The target is a SurA N-terminal domain-containing protein from Actinomycetes, possibly a single domain of it.

Target sequence: MRQQSKSRARLVTAVTTLGAGLLLTGCGSASPGIAARVGDEELTVRQVDQTAEEMCTALGDQFASSSTVLPMSFIRQGTVQLLTLRAQALQIADDYGIEPGSSYENAVAQSRGTTAAMPEDVRDTYLELNTANALATDIVNQIGAIVLEDNGVADPTDEEITQAGADAFNQWPDANGVDIDPRYGLESVDGVLTPVDTNTSFAVSDIAKSGLTSEPDASYSATLPLTQRCG

Starting nanobody, numbered sequentially along the chain: QVQLQESGGGLVQPGGSLRLSCAASGSTSGILVMGWYRQVPGKERELVATITRDGGTNFADSARGRFTISRGNAKNTVYLQMNNLKPEDTAVYYCWSISLSGFRDGTWGQGTQVTVSS

All structures and binding effects here are computed predictions that experiments would have to confirm.

## Variant 1: Thr50Ile and Arg53Asp

The Thr50Ile/Arg53Asp variant is predicted to be a far worse binder than its parent, the starting design. Both mutations lie in CDR2, where Thr50 grazes the target's Ser66, and Arg53 rests against Phe74 and hydrogen-bonds to Gln77. The variant has no reliable pose, so there are no new contacts to examine. A short carboxylate may be a poor neighbor for the Phe74 ring, but I can't separate that from the change at 50.

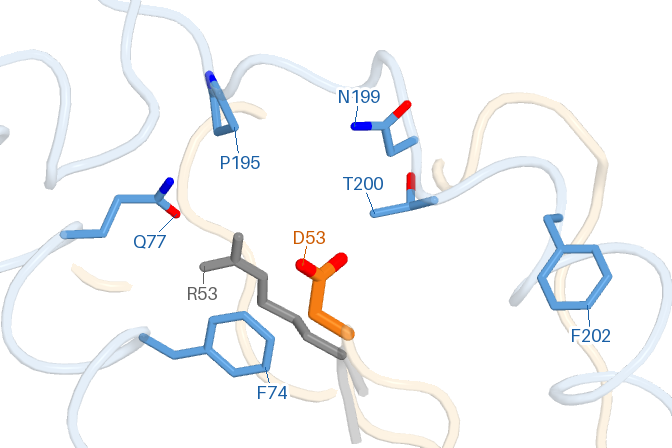
Arg53Asp near the target's Phe74 and Gln77, with the old side chain in gray, the new one in orange and target residues in blue. In every panel, a dashed line is a polar contact in that particular model; a bond that most other predictions lack is treated as absent in the text.

## Variant 2: Leu32Glu and Gly102Ser

Introducing Leu32Glu and Gly102Ser impairs predicted binding. In the parent, Leu32 of CDR1 sits against a hydrophobic patch made of the target's Phe63, Leu70, Phe74 and Ile75. Glutamate keeps only Leu70, and the cost of putting a charge on that patch is a plausible explanation. In CDR3, Gly102 brushes the target's Tyr126 and Asn130, and serine only Asn130. The binder also shifts, and its Leu100 comes away from Met55 and Leu82.

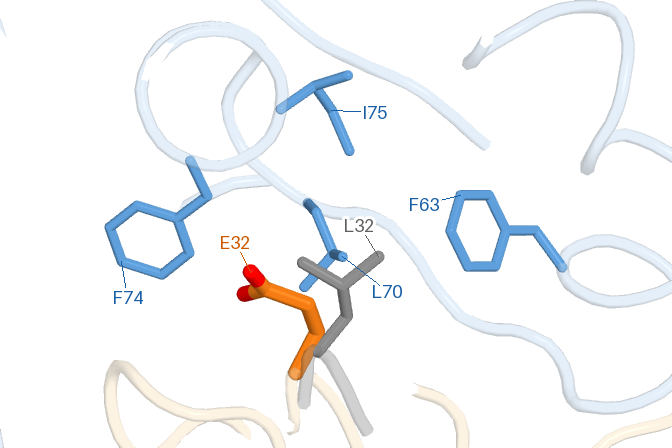
Leu32Glu with the target's Phe63, Leu70, Phe74 and Ile75.

## Variant 3: Gly30Ser and Arg53Ile

With Gly30Ser and Arg53Ile, predicted affinity rises. Ile53 gives up arginine's hydrogen bond to the target's Gln77, but keeps Phe74 and adds Leu70, both natural partners for a branched hydrocarbon. Ser30 in CDR1 just reaches the target's Leu82, where glycine had no stable contact.

The pose adjusts as well. The binder's Thr50 takes over from Val33 against the target's Thr68, Ile98 gains Leu59, and Leu32 leaves Phe63 and Ile75. I suspect the packing at 53 helps, though neither mutation is tested alone. This variant becomes the parent.

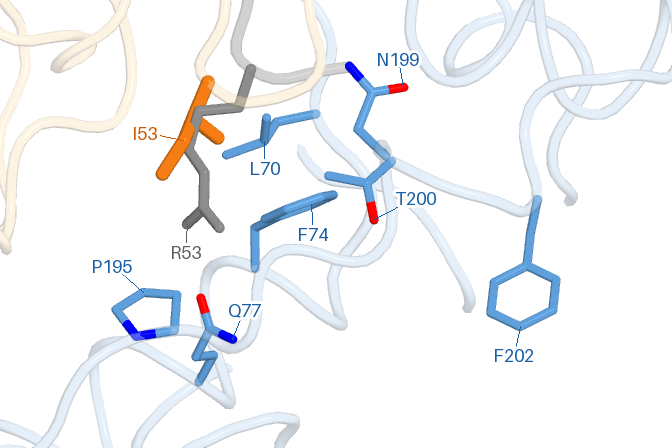
Arg53Ile with the target's Leu70, Phe74 and Gln77.

## Variant 4: Asp54Glu and Ser101Ala

Asp54Glu with Ser101Ala gives a predicted loss of binding. In CDR2, the longer Glu54 keeps aspartate's contact with the target's Phe74 and adds Pro71, while the binder's Leu32 regains Ile75. In CDR3, Ala101 retains the backbone hydrogen bond to the target's Asn130 but loses the bond that serine makes to Asn133. The missing hydroxyl may outweigh the added packing, although the glutamate could carry a cost of its own.

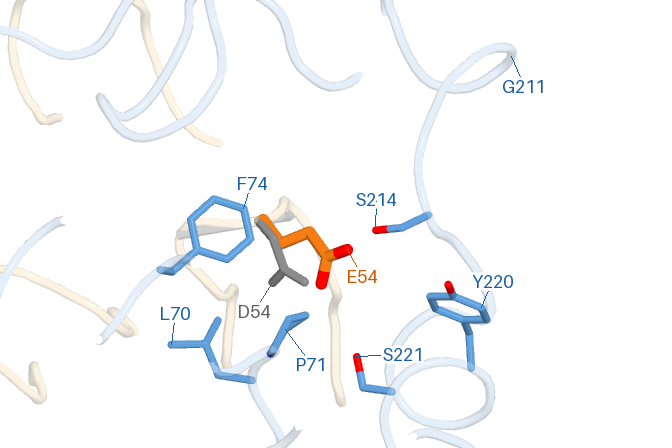
Asp54Glu with the target's Leu70, Pro71 and Phe74.

## Variant 5: Trp96Leu

The Trp96Leu variant is modelled as a worse binder than the parent. Trp96, at the base of CDR3, lies against the target's Ser66, which the smaller leucine hardly reaches. The binder moves, so that Ile98 loses the target's Leu59, while Leu32 picks up Phe63 and Val33 picks up Thr68. Since this is a single mutation, the loss belongs to position 96. The broad indole probably helps set how the binder sits on the target.

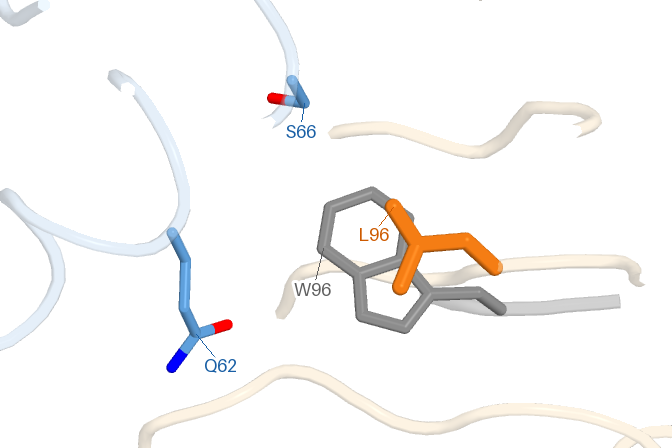
Trp96Leu with the target's Gln62 and Ser66.

## Variant 6: Ser97Arg and Gly106Arg

Together, Ser97Arg and Gly106Arg severely impair predicted binding. Both parent residues are small CDR3 residues that lightly touch the target's Gln62, and with the arginines the model cannot place the binder with confidence. Two long, positive side chains might crowd this spot, repel each other or distort the loop, but without a pose that is conjecture.

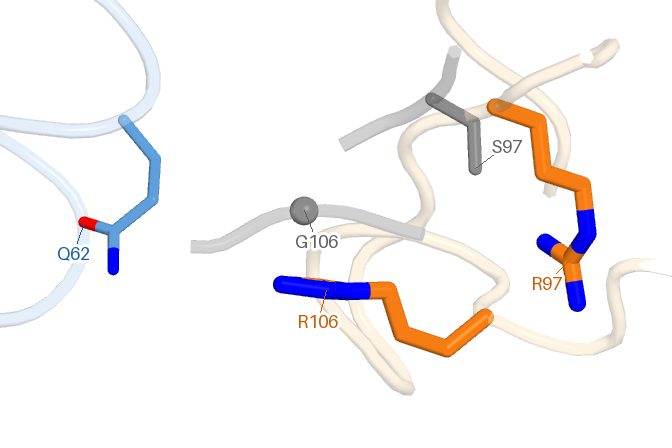
Ser97Arg and Gly106Arg near the target's Gln62.

## Variant 7: Phe103Leu

Under Phe103Leu, predicted affinity stays about where it is. Phe103 in CDR3 packs against the target's Gln110 and Thr114 and makes a backbone hydrogen bond to Gln62. Leucine only skims Gln62 and Tyr126. Meanwhile the binder's Arg104 takes up Thr114 and Val33 meets Thr68, which may compensate. The aromatic ring appears dispensable, but with nothing gained the parent stays.

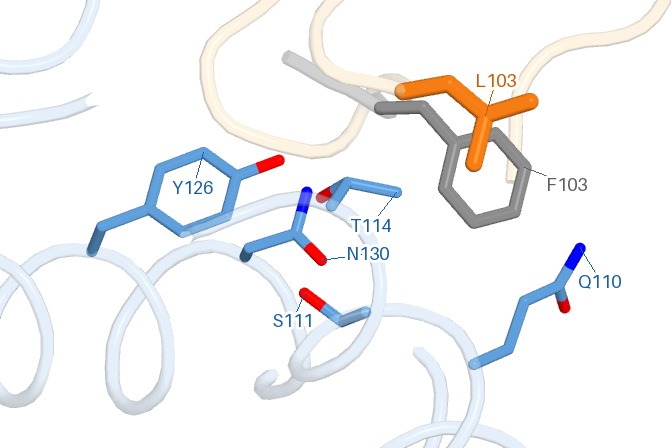
Phe103Leu with the target's Gln110, Thr114, Tyr126 and Asn130.

## Variant 8: Thr52Ser and Asp54Gly

The predicted outcome of Thr52Ser and Asp54Gly is a large loss of binding. Both trim CDR2. Thr52 rests on the target's Thr68, whereas serine, a methyl group smaller, merely grazes Leu70. Gly54 trades the Phe74 contact for a main-chain hydrogen bond with the target's Glu215. The binder's Thr50 and Ile53 also lose Thr68 and Leu70, respectively. CDR2 seems to be loosening from the target's loop, and new packing between Ser101 and the target's Asn130 does not make up for it.

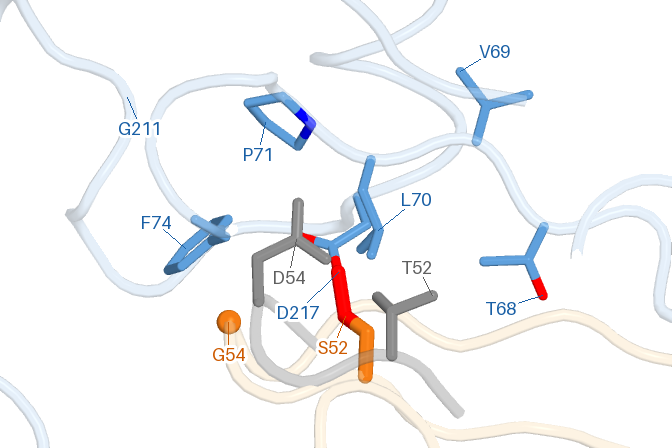
Thr52Ser and Asp54Gly with the target's Thr68, Leu70, Pro71 and Phe74.

## Variant 9: Ser30Ala and Gly106Leu

The Ser30Ala/Gly106Leu variant is expected to bind far worse than the parent. Ala30 brushes the target's Leu82, as serine does, and also Gln81. Leu106 packs against Gln62, which glycine only grazes. The pose changes, with the binder's Val33 gaining Thr68 and Ile98 losing Leu59. These modest differences don't account for so large a drop. Possibly a side chain at 106 displaces CDR3, which would also fit the variant carrying arginine there.

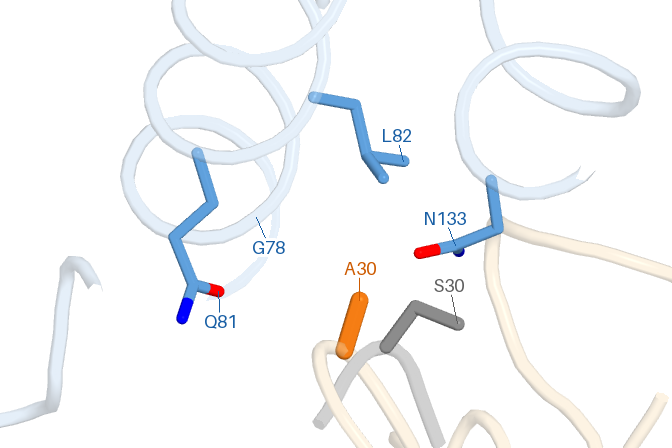
Ser30Ala with the target's Gln81 and Leu82.

## Variant 10: Gly102Leu and Phe103Tyr

In this binder, Gly102Leu and Phe103Tyr sharply weaken predicted binding. Leu102 preserves glycine's backbone hydrogen bonds to the target's Tyr126 and Asn130 but adds no packing. Tyr103 loses phenylalanine's packing and its bond to Gln62, leaving only glancing contacts. The binder's Ser101 also loses its backbone bond to Asn130, and Ile53 leaves Leu70. Phe103Leu sheds the same contacts at 103 at no apparent cost, so I suspect this bulkier pair fits the loop poorly.

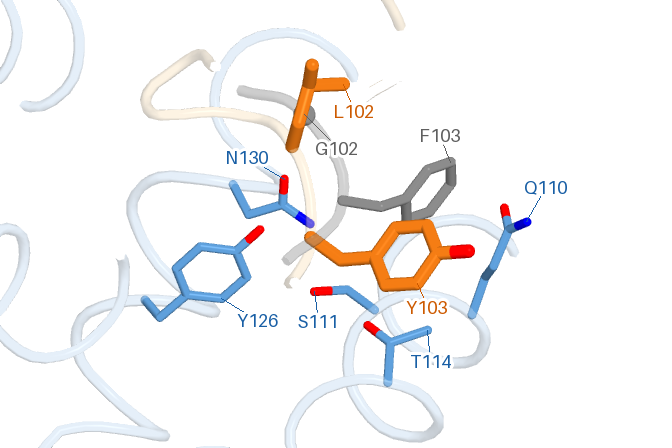
Gly102Leu and Phe103Tyr with the target's Gln110, Thr114, Tyr126 and Asn130.

## Variant 11: Leu32Ile and Gly106Tyr

With Leu32Ile and Gly106Tyr, computed affinity falls steeply. In the parent, Leu32 contacts the target's Leu70 and Gly106 lies close to Gln62; the variant yields no dependable pose. Isoleucine keeps the hydrophobic character but branches nearer the backbone, which could matter. Tyrosine is the more drastic change, and like arginine and leucine at 106 it accompanies a large loss, though each comes with a second mutation.

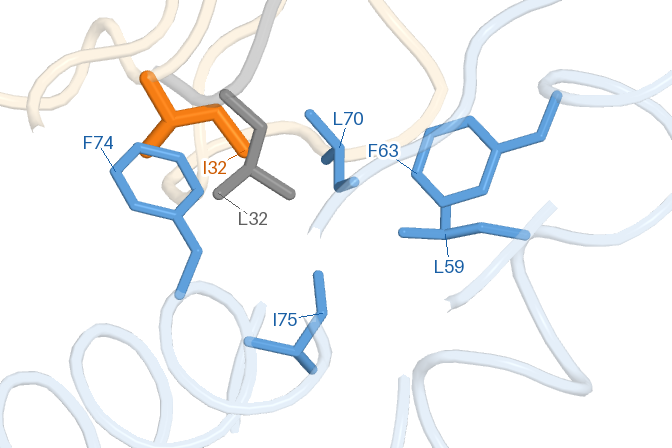
Leu32Ile with the target's Leu59, Phe63, Leu70, Phe74 and Ile75.

## Variant 12: Ser30Tyr and Asp54Leu

Ser30Tyr with Asp54Leu produces a large predicted loss of binding. The parent's Ser30 just touches the target's Leu82, and Asp54 leans on Phe74. Larger, more hydrophobic residues might seem to suit those partners, yet no convincing complex emerges. Tyrosine may be too big, or position 54 may need aspartate's short, polar side chain; the model doesn't distinguish the two.

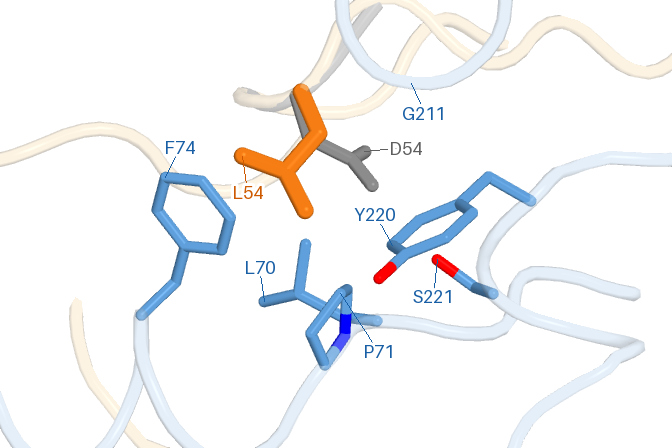
Asp54Leu, overlaid on the parent's pose, with the target's Leu70, Pro71, Phe74 and Ser221.

## Variant 13: Phe103Pro

The Phe103Pro variant is predicted to be a better binder than the parent. Proline gives up the packing on the target's Gln110 and Thr114 and the backbone bond to Gln62, and only brushes Tyr126 and Asn130. As the binder resettles, Leu32 gains the target's Ile75, while Thr50 loses Thr68 and Ile53 loses Leu70.

The contacts alone don't explain the gain. Leucine here is neutral, so removing the aromatic ring is probably not enough. Proline restricts the backbone and may hold CDR3 in a favorable shape. This variant is the new parent.

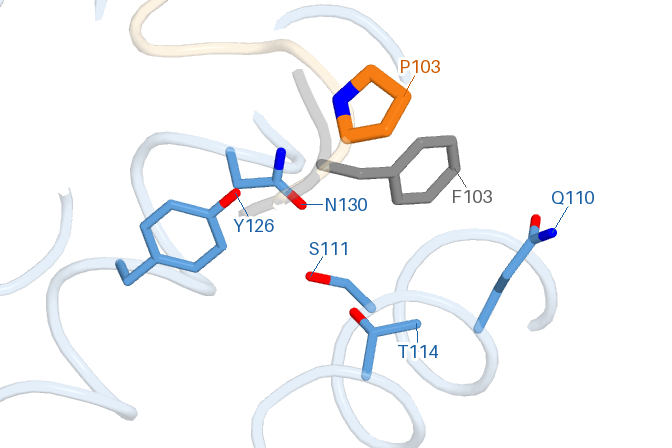
Phe103Pro with the target's Gln110, Thr114, Tyr126 and Asn130.

## Variant 14: Ile98Leu and Gly102Asn

Adding Ile98Leu and Gly102Asn improves predicted binding. Leu98 meets the same target residues as isoleucine, Leu59, Gln62 and Phe63, with a different branching pattern. Asn102 replaces glycine's backbone bonds to Tyr126 and Asn130 with a hydrogen bond to Asn130, a good partner for an amide. Elsewhere, the binder's Leu32 gains Leu59, and Ile53 and Asp54 both close on Leu70, although Asp54 leaves Pro71. The fit seems to tighten across the CDRs, but I can't credit either mutation alone. Both are carried forward.

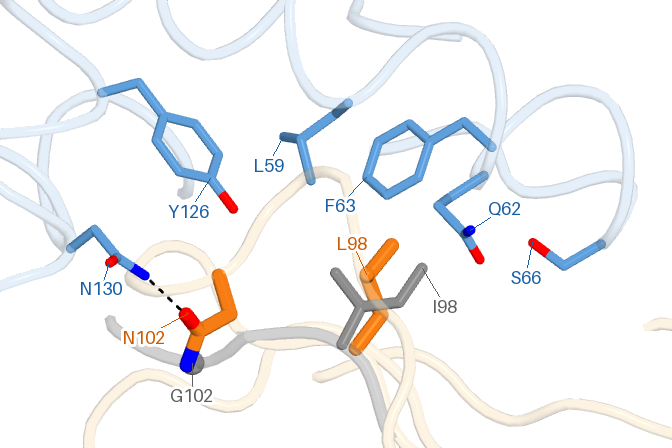
Ile98Leu and Gly102Asn with the target's Leu59, Gln62, Phe63 and Asn130.

## Variant 15: Ser101Gly

Under Ser101Gly, predicted affinity drops. Ser101 packs against the target's Leu82 and makes a backbone hydrogen bond to Asn130, while glycine only skims these and nearby residues. The binder's Asn102 gains backbone bonds to Tyr126 and Asn130, and Asn58 meets Ser67, but Leu32 loses Leu59, and Ile53 and Asp54 lose Leu70. Serine probably both fills space and steadies the loop, so the parent is retained.

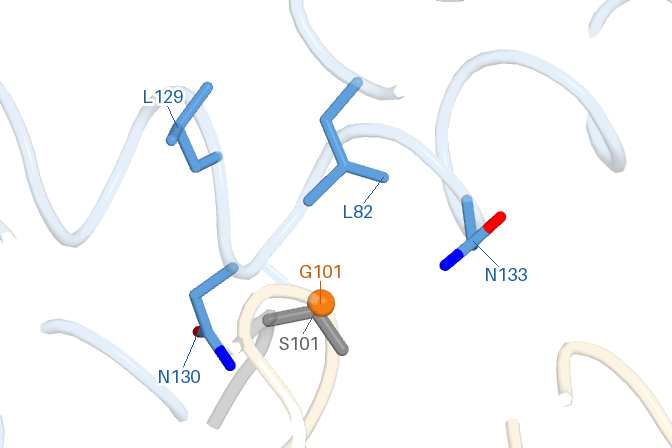
Ser101Gly with the target's Leu82, Leu129, Asn130 and Asn133.

## The resulting design

The best design is variant 14, which carries Gly30Ser, Arg53Ile, Ile98Leu, Gly102Asn and Phe103Pro. It has a confidently modelled interface and is predicted to bind far better than the starting nanobody.

Final sequence: QVQLQESGGGLVQPGGSLRLSCAASGSTSSILVMGWYRQVPGKERELVATITIDGGTNFADSARGRFTISRGNAKNTVYLQMNNLKPEDTAVYYCWSLSLSNPRDGTWGQGTQVTVSS

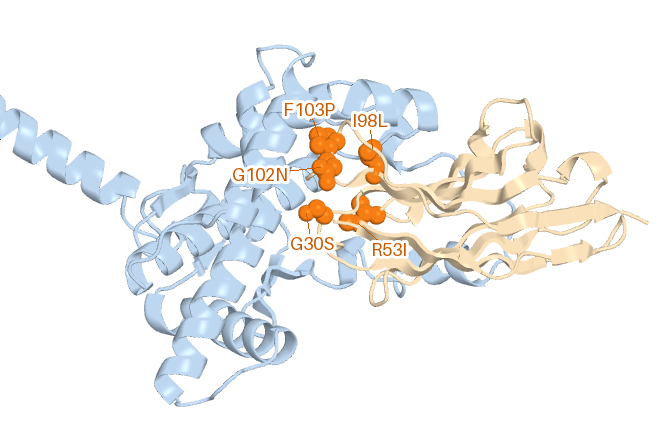
The whole final complex, with the target in pale blue, the binder in pale orange and the side chains that differ from the start as orange spheres.

For this target, the predictions favor aliphatic side chains over its hydrophobic helices and adjoining loop. The binder's Leu32 covers Leu59, Phe63, Leu70 and Ile75, and Ile53 covers Leu70 and Phe74. Leu98 lies on Leu59, Gln62 and Phe63, and Leu100 on Met55, Gly78 and Leu82. The large ring of the binder's Trp96 is preferred to leucine against Ser66.

Around this core, the models favor compact polar residues: the binder's Ser101 and Asn102 bonding to the target's Asn130, Thr52 against Leu70, and Asp54, which in the final complex bonds to Ser221. Proline is the best residue tried at 103, and ends up packed against the target's Met55, Ala58, Leu59 and Tyr126.

The clearest changes to avoid are shrinking Trp96 to leucine and stripping Ser101 to glycine. On the less direct evidence of paired mutations, the predictions also argue against acidic residues at 32 or 53, trimming CDR2, adding bulk at 30 or 97, and replacing Asp54 or Gly106.